# Shaping a minibinder for an HNH nuclease domain protein

The target is an HNH nuclease domain-containing protein from Roseobacteraceae.

Target sequence (possibly a single domain): MAQSNEYTTPRWARFKAAIIRRDMGVCQMCGAALVVGRKHHRSAVVDHIRPAVLRPDLFYDPENTRAICKRCHDTDCQRIERRHAGDAEAIARAKSRQHDIGVDGWPL

Starting binder: SLLNEFLEALAEWAKGKASDEETDRLEDRLKREDPEAYEAVIAFFERIYAERGDGVPAEEVFEAQRRELGQ

Here is the predicted structure of the unmutated complex.
């Protein structure tokens, strides 16, 4: 069973913990304190800035990841990824602009 | 067993006592040399994530896994 379940491997679990620790347990998009250990709209998720389907070579690259809350992931990040489907660099630029202005009010 | 060695390495990693590189090598070795045990490790993660979400702290999963799959 090669790589069909990479997100459920011990390696991913260790990597995710390291990224959450690096990011101080704070959502890198909205600034909220992250919840760990239960389902919550602020539960910690590790976001691939360039999605793994487009850049599998960056799957474990710490510079291509951020700890964010589930709400930011399921709303803003998914919208950005749909808008720029197939274009990893456009996705990365849009995610950077969202972070730089500190709010989700800007059109992307 | 190789499985037990790996499960102990995960527990030691959670305590800050094992390196990422050593732990990765043991994981690759387990996957190669005992794929049935490795699939049991993966299935354990899949079950916990289905029950509690993927935000469960890694340390908690490793400890539970050592108890359930270890000797």
């Amino acid at each position: 069973m090669a790589q069909s379940n990479e997100y459920t491997t011990p390696r991913w679990a260790r990597f995710k913990a390291a990224i959450i620790r690096r990011d101080m347990g704070v959502c890198q998009m909205c600034g909220a304190a992250l919840v760990v250990g239960r389902k919550h709209h602020r539960s910690a998720v590790v976001d691939h800035i360039r999605p793994a389907v487009l850049r599998p070579d960056l799957f474990y690259d710490p510079e291509n990841t951020r700890a964010i809350c589930k709400r930011c992931h399921d709303t803003d990040c998914q919208r950005i990824e749909r808008r720029h489907a197939g274009d990893a660099e456009a996705i990365a630029r849009a995610k950077s602009r969202q972070h730089d202005i500190g709010v989700d009010g800007w059109p992307l | 067993s190789l499985l037990n060695e790996f499960l102990e390495a995960l527990a030691e990693w959670a305590k800050g006592k094992a390196s990422d590189e050593e732990t990765d090598r043991l994981e690759d070795r387990l996957k190669r040399e005992d794929p049935e045990a490795y699939e049991a490790v993966i299935a354990f993660f899949e079950r916990i994530y289905a029950e509690r979400g993927d935000g469960v702290p890694a340390e908690e999963v490793f400890e539970a896994q050592r108890r359930e799959l270890g000797q």

All structures and binding outcomes here are computed predictions, not laboratory measurements.

## The helices facing the target's T8–R14 stretch

Step 1. Y38A shortens a binder tyrosine in helix 3 that only grazes target T9 and P10. Is this variant a poorer binder than the baseline, here the starting design?

Prediction: Yes, a poorer binder, so the mutation is dropped. Alanine makes no lasting contact with the target. The ring may have supported neighbouring side chains, since its own light contact hardly explains the loss.

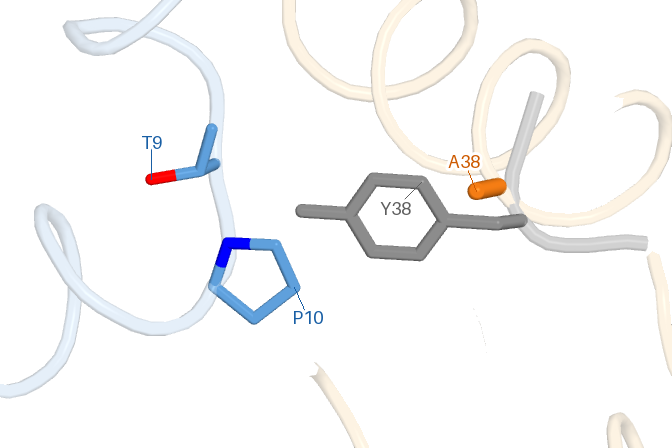
Y38A beside target T9 and P10, with the old side chain gray, the new one orange and target residues blue. Throughout, dashed lines are the polar contacts of just the one model drawn; the description keeps to bonds found in a majority of the models.

Step 2. Binder T23 rests against target R14, binder I42 against target T9, and binder F45 against target T8, P10 and A13. Would T23Y+I42L+F45Y outcompete the baseline?

Prediction: No, plausibly it would lose by a wide margin. No reliable bound arrangement emerges. Either tyrosine could crowd the interface, but the three effects cannot be separated.

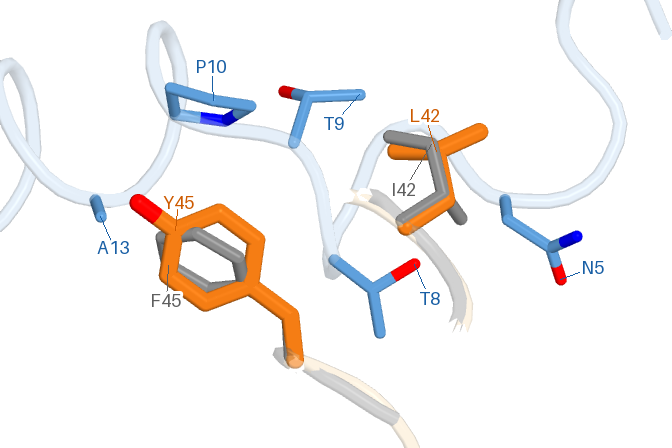
F45Y and I42L overlaid on the earlier pose, with target N5, T8, T9, P10 and A13.

## The binder's loop and surrounding helices

Step 3. Binder G55, in the loop before helix 4, forms a backbone-to-backbone hydrogen bond with target G37. In which direction, if any, does G55Y move binding?

Prediction: Upward. Modelled binding improves, and G55Y enters the baseline. Tyrosine keeps the bond and lies against target G37, R38 and K39, probably helping by covering surface that glycine cannot. Binder W13 also gains contact with target A17, and binder F45 with target T9.

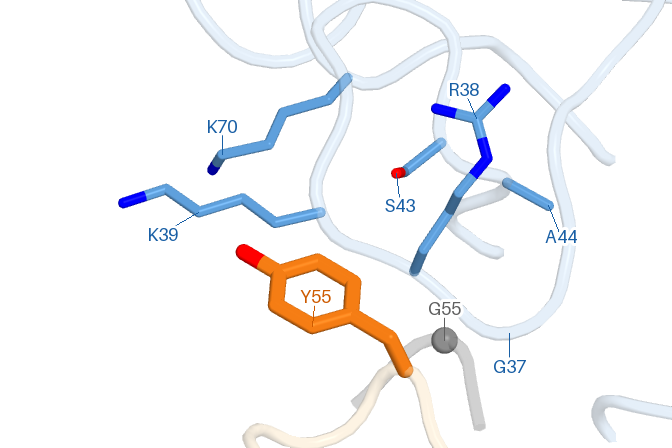
G55Y among target G37, R38, K39, S43, A44 and K70.

Step 4. Binder E27 touches target P10 and R11, hydrogen-bonds to the latter's backbone and forms a salt bridge with target R14. Binder A58, in helix 4, touches target A13. Is E27D+A58L a poorer binder than the baseline?

Prediction: Yes, a poorer binder. Leucine still meets target A13, but aspartate keeps only the salt bridge, perhaps because it is too short for the rest. Binder D20 also loses its salt bridge to target R14, and the loop its backbone bonds to target K16 and G37. Either mutation could contribute.

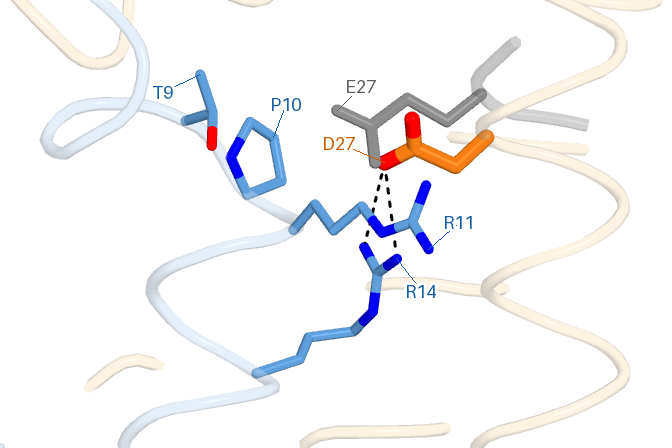
E27D beside target T9, P10, R11 and R14.

Step 5. E5R reverses a charge on binder helix 1, at a position with no persistent target contact. Would it outcompete the baseline?

Prediction: Plausibly not; they look evenly matched, and the baseline stands. Arginine also stays clear of the target, which suggests that charge matters little here.

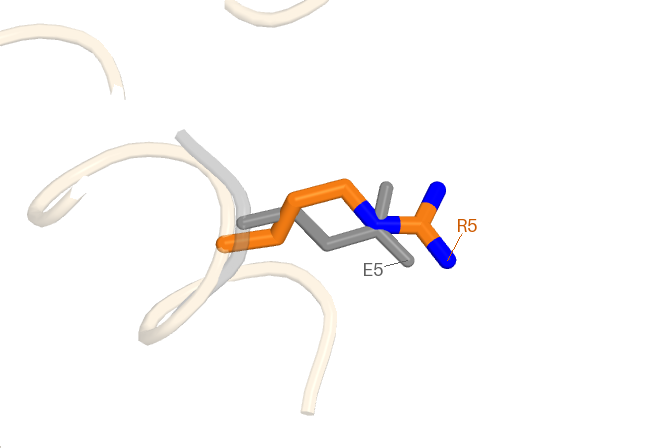
E5R, with no target residue near enough to draw.

Step 6. In helix 2, binder T23 touches target R14, while binder D24 lies against target R11 and forms salt bridges with both arginines. Which way, if at all, does T23Y+D24H shift binding?

Prediction: Downward, and steeply. The complex has no dependable structure. Histidine removes a negative charge facing two positive ones, and tyrosine adds bulk next door; either might be responsible.

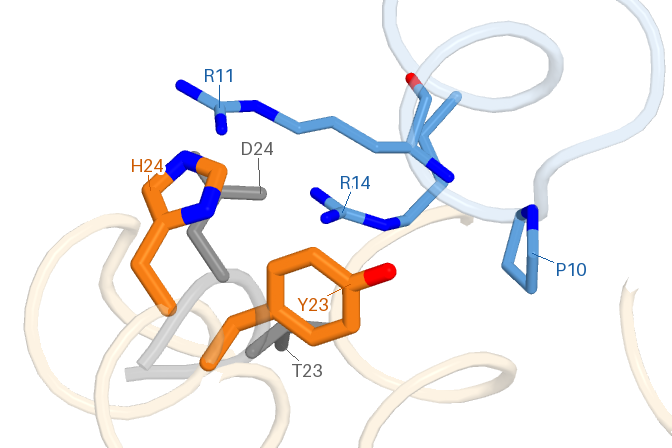
D24H and T23Y overlaid on the earlier pose, with target P10, R11 and R14.

Step 7. Binder Y49 leans on target T8, and binder A58 on target A13. Is Y49R+A58F a poorer binder than the baseline?

Prediction: Yes, far poorer, and its placement on the target is uncertain. Phenylalanine may not fit where alanine sits, and arginine may substitute badly for an aromatic ring.

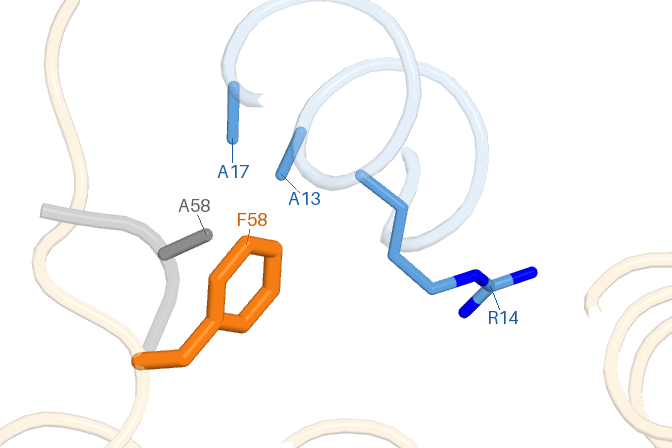
A58F beside target A13, R14 and A17.

Step 8. Binder Y55 covers target G37, R38 and K39, while binder F62, in helix 4, sits against target P10, A13 and R14. Would Y55E+F62Y outcompete the baseline?

Prediction: No, plausibly it would lose heavily. Glutamate gains a salt bridge to target K39 and tyrosine a hydrogen bond to the backbone of target P10. However, binder positions 45 and 62 both lose target A13, and binder D20 loses its salt bridge. The new polar links may not repay the disturbed packing.

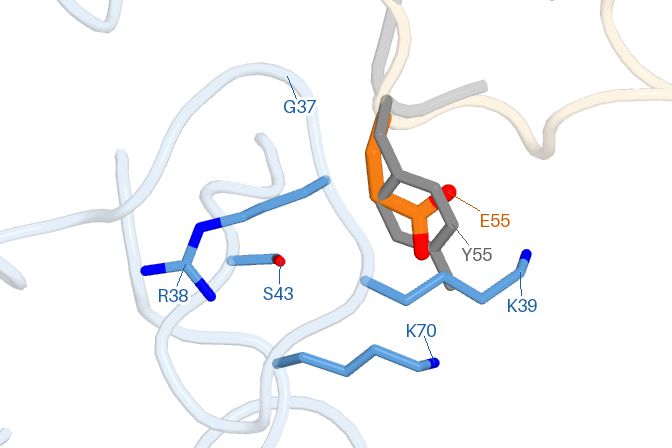
Y55E among target G37, R38, K39, S43 and K70.

Step 9. In the binder loop, D54 hydrogen-bonds through its backbone to target K16. In which direction, if any, does D54R move binding?

Prediction: No directional change, so the mutation is not kept. Arginine bonds to the backbone of target Y7 instead, possibly an even trade.

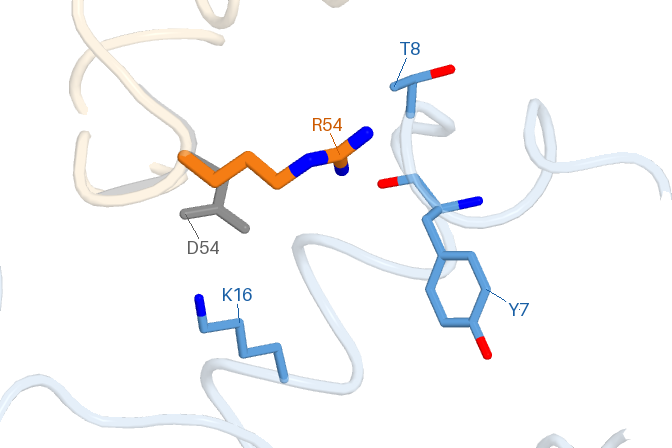
D54R near target Y7, T8 and K16.

## The helical contact face and its margins

Step 10. Binder E27 engages target P10, R11 and R14. In helix 3, binder I42 and E46 touch target T9 and T8 respectively. Is E27Q+I42Y+E46Q a poorer binder than the baseline?

Prediction: Yes, much poorer, with no trustworthy docked structure. Removing two negative charges near an arginine-bearing helix is a possible cause, as is the bulky tyrosine.

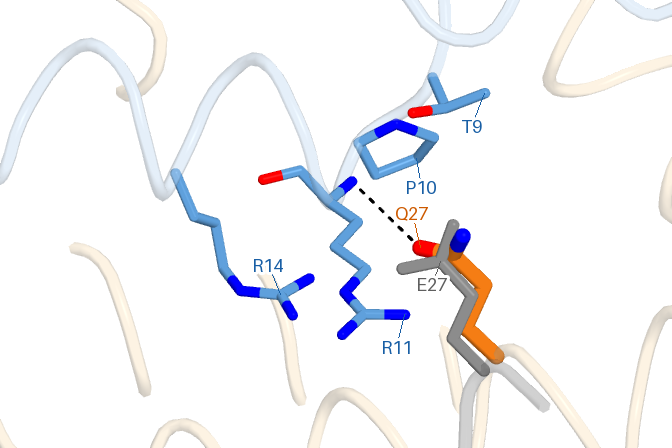
E27Q beside target T9, P10, R11 and R14.

Step 11. Neither binder A14, in helix 1, nor binder Q65, in helix 4, holds a regular contact with the target. Would A14P+Q65T outcompete the baseline?

Prediction: Yes, plausibly it would, and both mutations join G55Y in the baseline. Neither new residue engages the target. Binder L10 gains contact with target R14, while some contacts lapse, including binder E27's salt bridge. Proline may adjust the end of helix 1, but the contacts neither explain the gain nor assign it to one mutation.

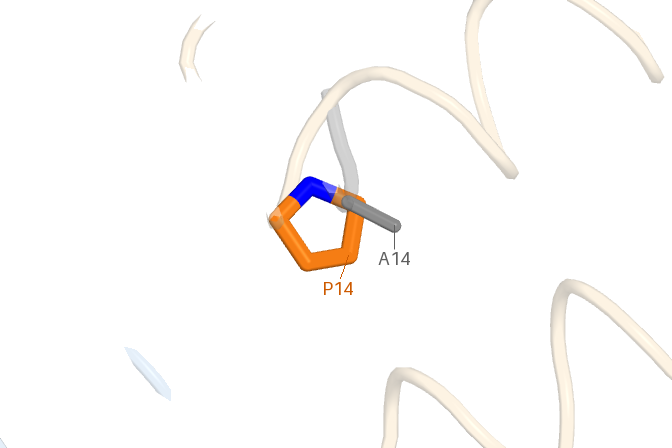
A14P, with no target residue close enough to show.

Step 12. Binder E27 still touches target P10 and R11 and bonds to the latter's backbone. Which way, if at all, does E27L shift binding?

Prediction: Downward. Computed binding deteriorates sharply, and no convincing complex forms. Leucine has a similar size but cannot accept a side-chain hydrogen bond, so this lone mutation points to the carboxylate as important.

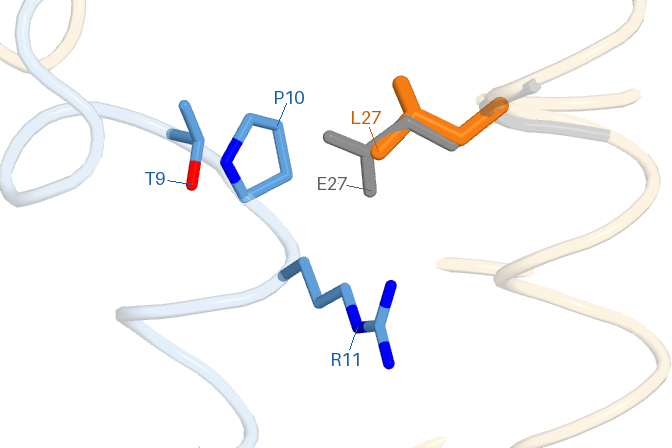
E27L overlaid on the earlier pose, with target T9, P10 and R11.

Step 13. Binder T23 meets target R14, binder F45 meets target T9 and P10, and binder Y55 now covers target R38, K39 and S43. Is T23D+F45V+Y55W a poorer binder than the baseline?

Prediction: Yes, far poorer. Tryptophan preserves the loop contacts, but aspartate only brushes target R14 and valine only brushes target T8. The binder shifts, losing its D20 salt bridge and E27 hydrogen bond. The two helix mutations look the likelier causes, though neither is tested alone.

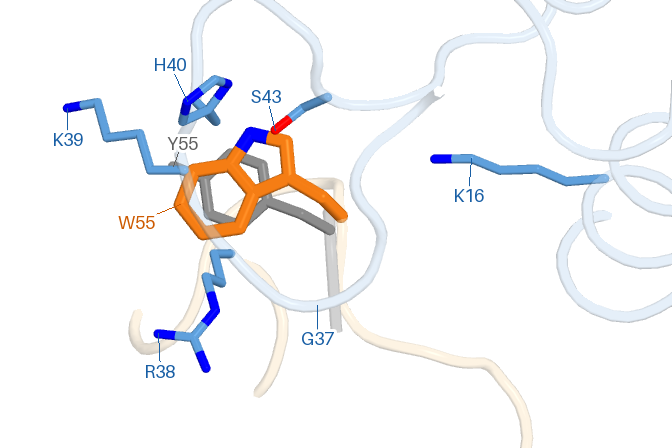
Y55W among target K16, G37, R38, K39, H40 and S43.

Step 14. I42K puts a charge at the binder position resting on target T9. Would it outcompete the baseline?

Prediction: Plausibly not; the two look evenly matched, and isoleucine stays. Lysine merely skims target T8 and T9, suggesting that close packing here is dispensable.

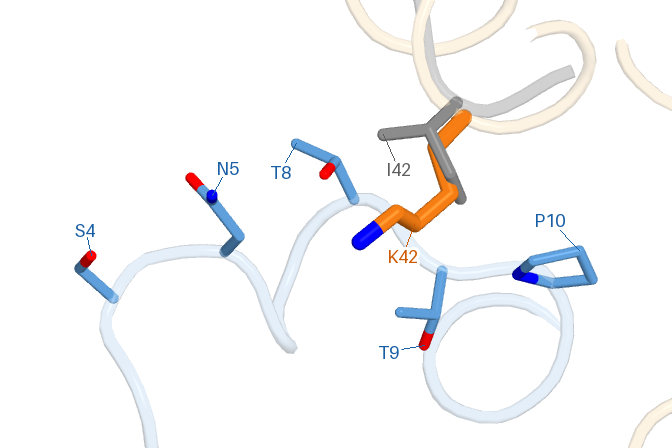
I42K near target S4, N5, T8, T9 and P10.

Step 15. Binder F6 presses on target P10, which binder V41 lightly touches, and binder F62 lies against target A13 and R14. In which direction, if any, does F6Y+V41S+F62Y move binding?

Prediction: Downward, by a large amount. Binder Y6 scarcely reaches target P10, binder S41 has no stable contact, and binder Y62 trades its former partners for target P10. Binder D20 loses its salt bridge too. Three added hydroxyls probably suit this largely nonpolar patch poorly.

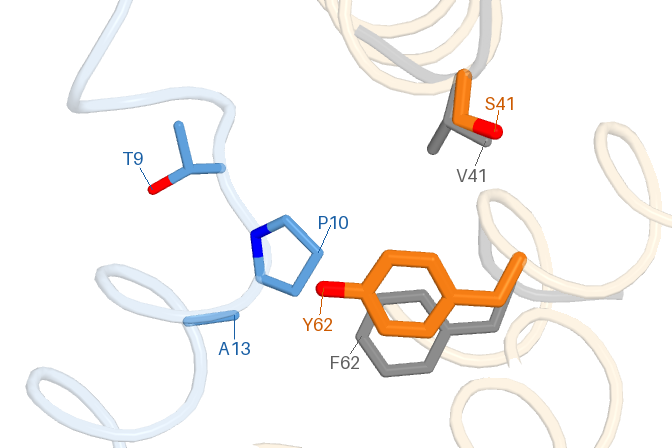
F62Y and V41S near target T9, P10 and A13, with the old binder overlaid on the new pose.

## Around the binder's loop and helix 4

Step 16. Binder R52, late in helix 3, has no sustained contact with the target. Is R52M a poorer binder than the baseline?

Prediction: No, an equivalent binder, and arginine is retained. Methionine finds no partner either, which may be why little changes.

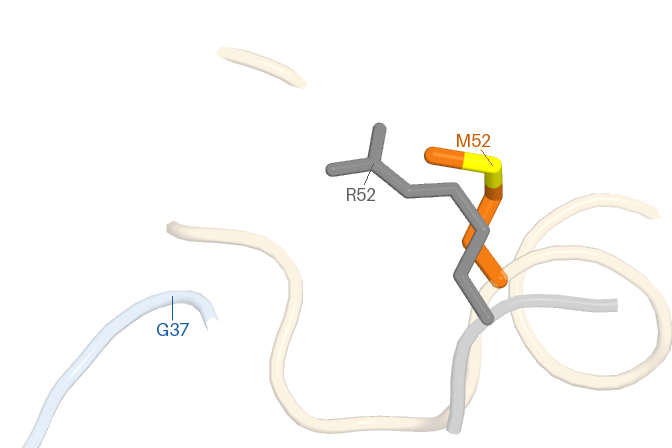
R52M near target G37.

Step 17. R52L+F62H changes that same position along with the binder ring lying against target A13 and R14. Would it outcompete the baseline?

Prediction: No, plausibly it would lose badly. Leucine stays out of contact, while histidine keeps target R14 but loses target A13. Binder E27 regains a salt bridge to target R14 as binder D20 loses its own. Since R52M is tolerated, the smaller, more polar ring is the likelier cause.

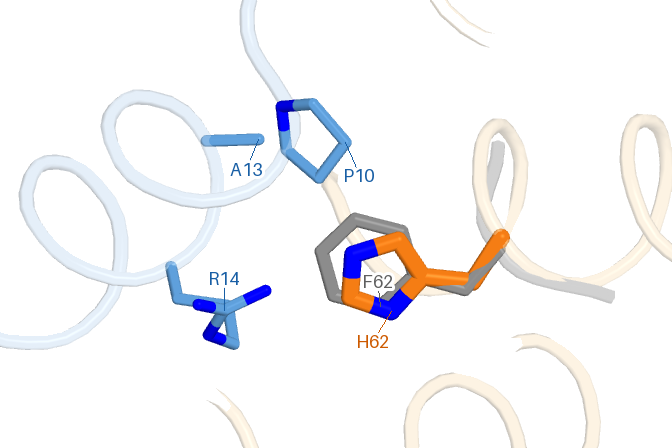
F62H beside target P10, A13 and R14.

Step 18. Binder R25 and V61 have no consistent target contacts, while binder Y55 bonds to target G37 and covers target R38, K39 and S43. Which way, if at all, does R25A+Y55S+V61L shift binding?

Prediction: Upward. Modelled binding improves, and all three mutations are kept. Serine retains the backbone bond, adds a side-chain hydrogen bond to the backbone of target G37 and touches target A44. Leucine grazes target A13, alanine makes no contact, and binder A50 gains a backbone bond to target K39. A small polar residue may let the loop settle closer, although no mutation can take sole credit.

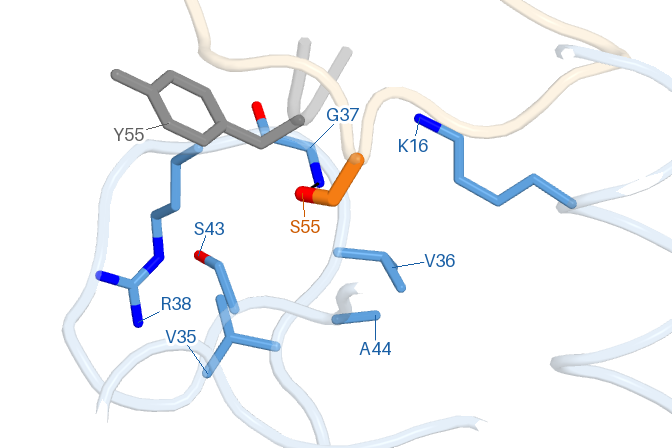
Y55S among target K16, V35, V36, G37, R38, S43 and A44.

## The whole interface

The best design carries A14P+R25A+G55S+V61L+Q65T. It is predicted to bind far better than the start, with a confidently modelled interface.

Final binder: SLLNEFLEALAEWPKGKASDEETDALEDRLKREDPEAYEAVIAFFERIYAERGDSVPAEELFEATRRELGQ

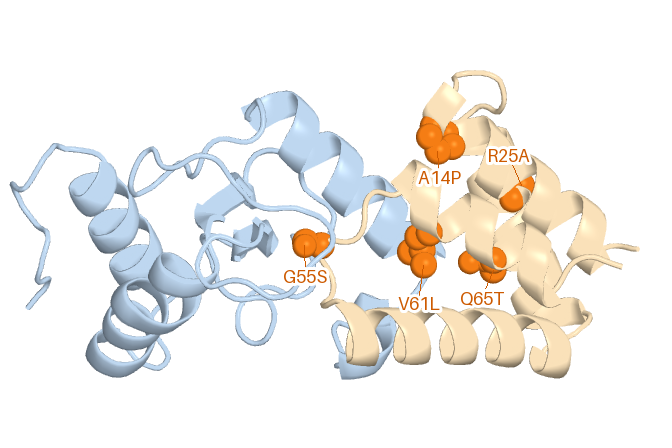
The final complex, with the target pale blue, the binder pale orange and side chains that differ from the start as orange spheres.

The predictions favor a nonpolar, largely aromatic surface over target T8, T9, P10, A13, R14 and A17, supplied chiefly by binder F6, L10, W13, Y38, F45, Y49 and F62. Beside it they favor acidic side chains: binder D20 and D24 pair with target R14, and binder E27 bonds to the backbone of target R11. Every variant that replaces this glutamate fares worse.

At the target's loop, they favor hydrogen bonds to target G37 and K39, made in the final design by binder A50, R52 and S55. At binder position 55, tyrosine improves on glycine, and serine with its two companion mutations does better still. Binder positions 5, 42, 52 and 54 each tolerate the one substitution tested alone, though position 52 is tested before it contacts the target.

The predictions argue most directly against leucine at binder position 27 and alanine at 38. On the weaker evidence of combined mutations, they also discourage more polar rings at binder position 62, extra bulk at 58, and replacing binder T23, D24 or F45.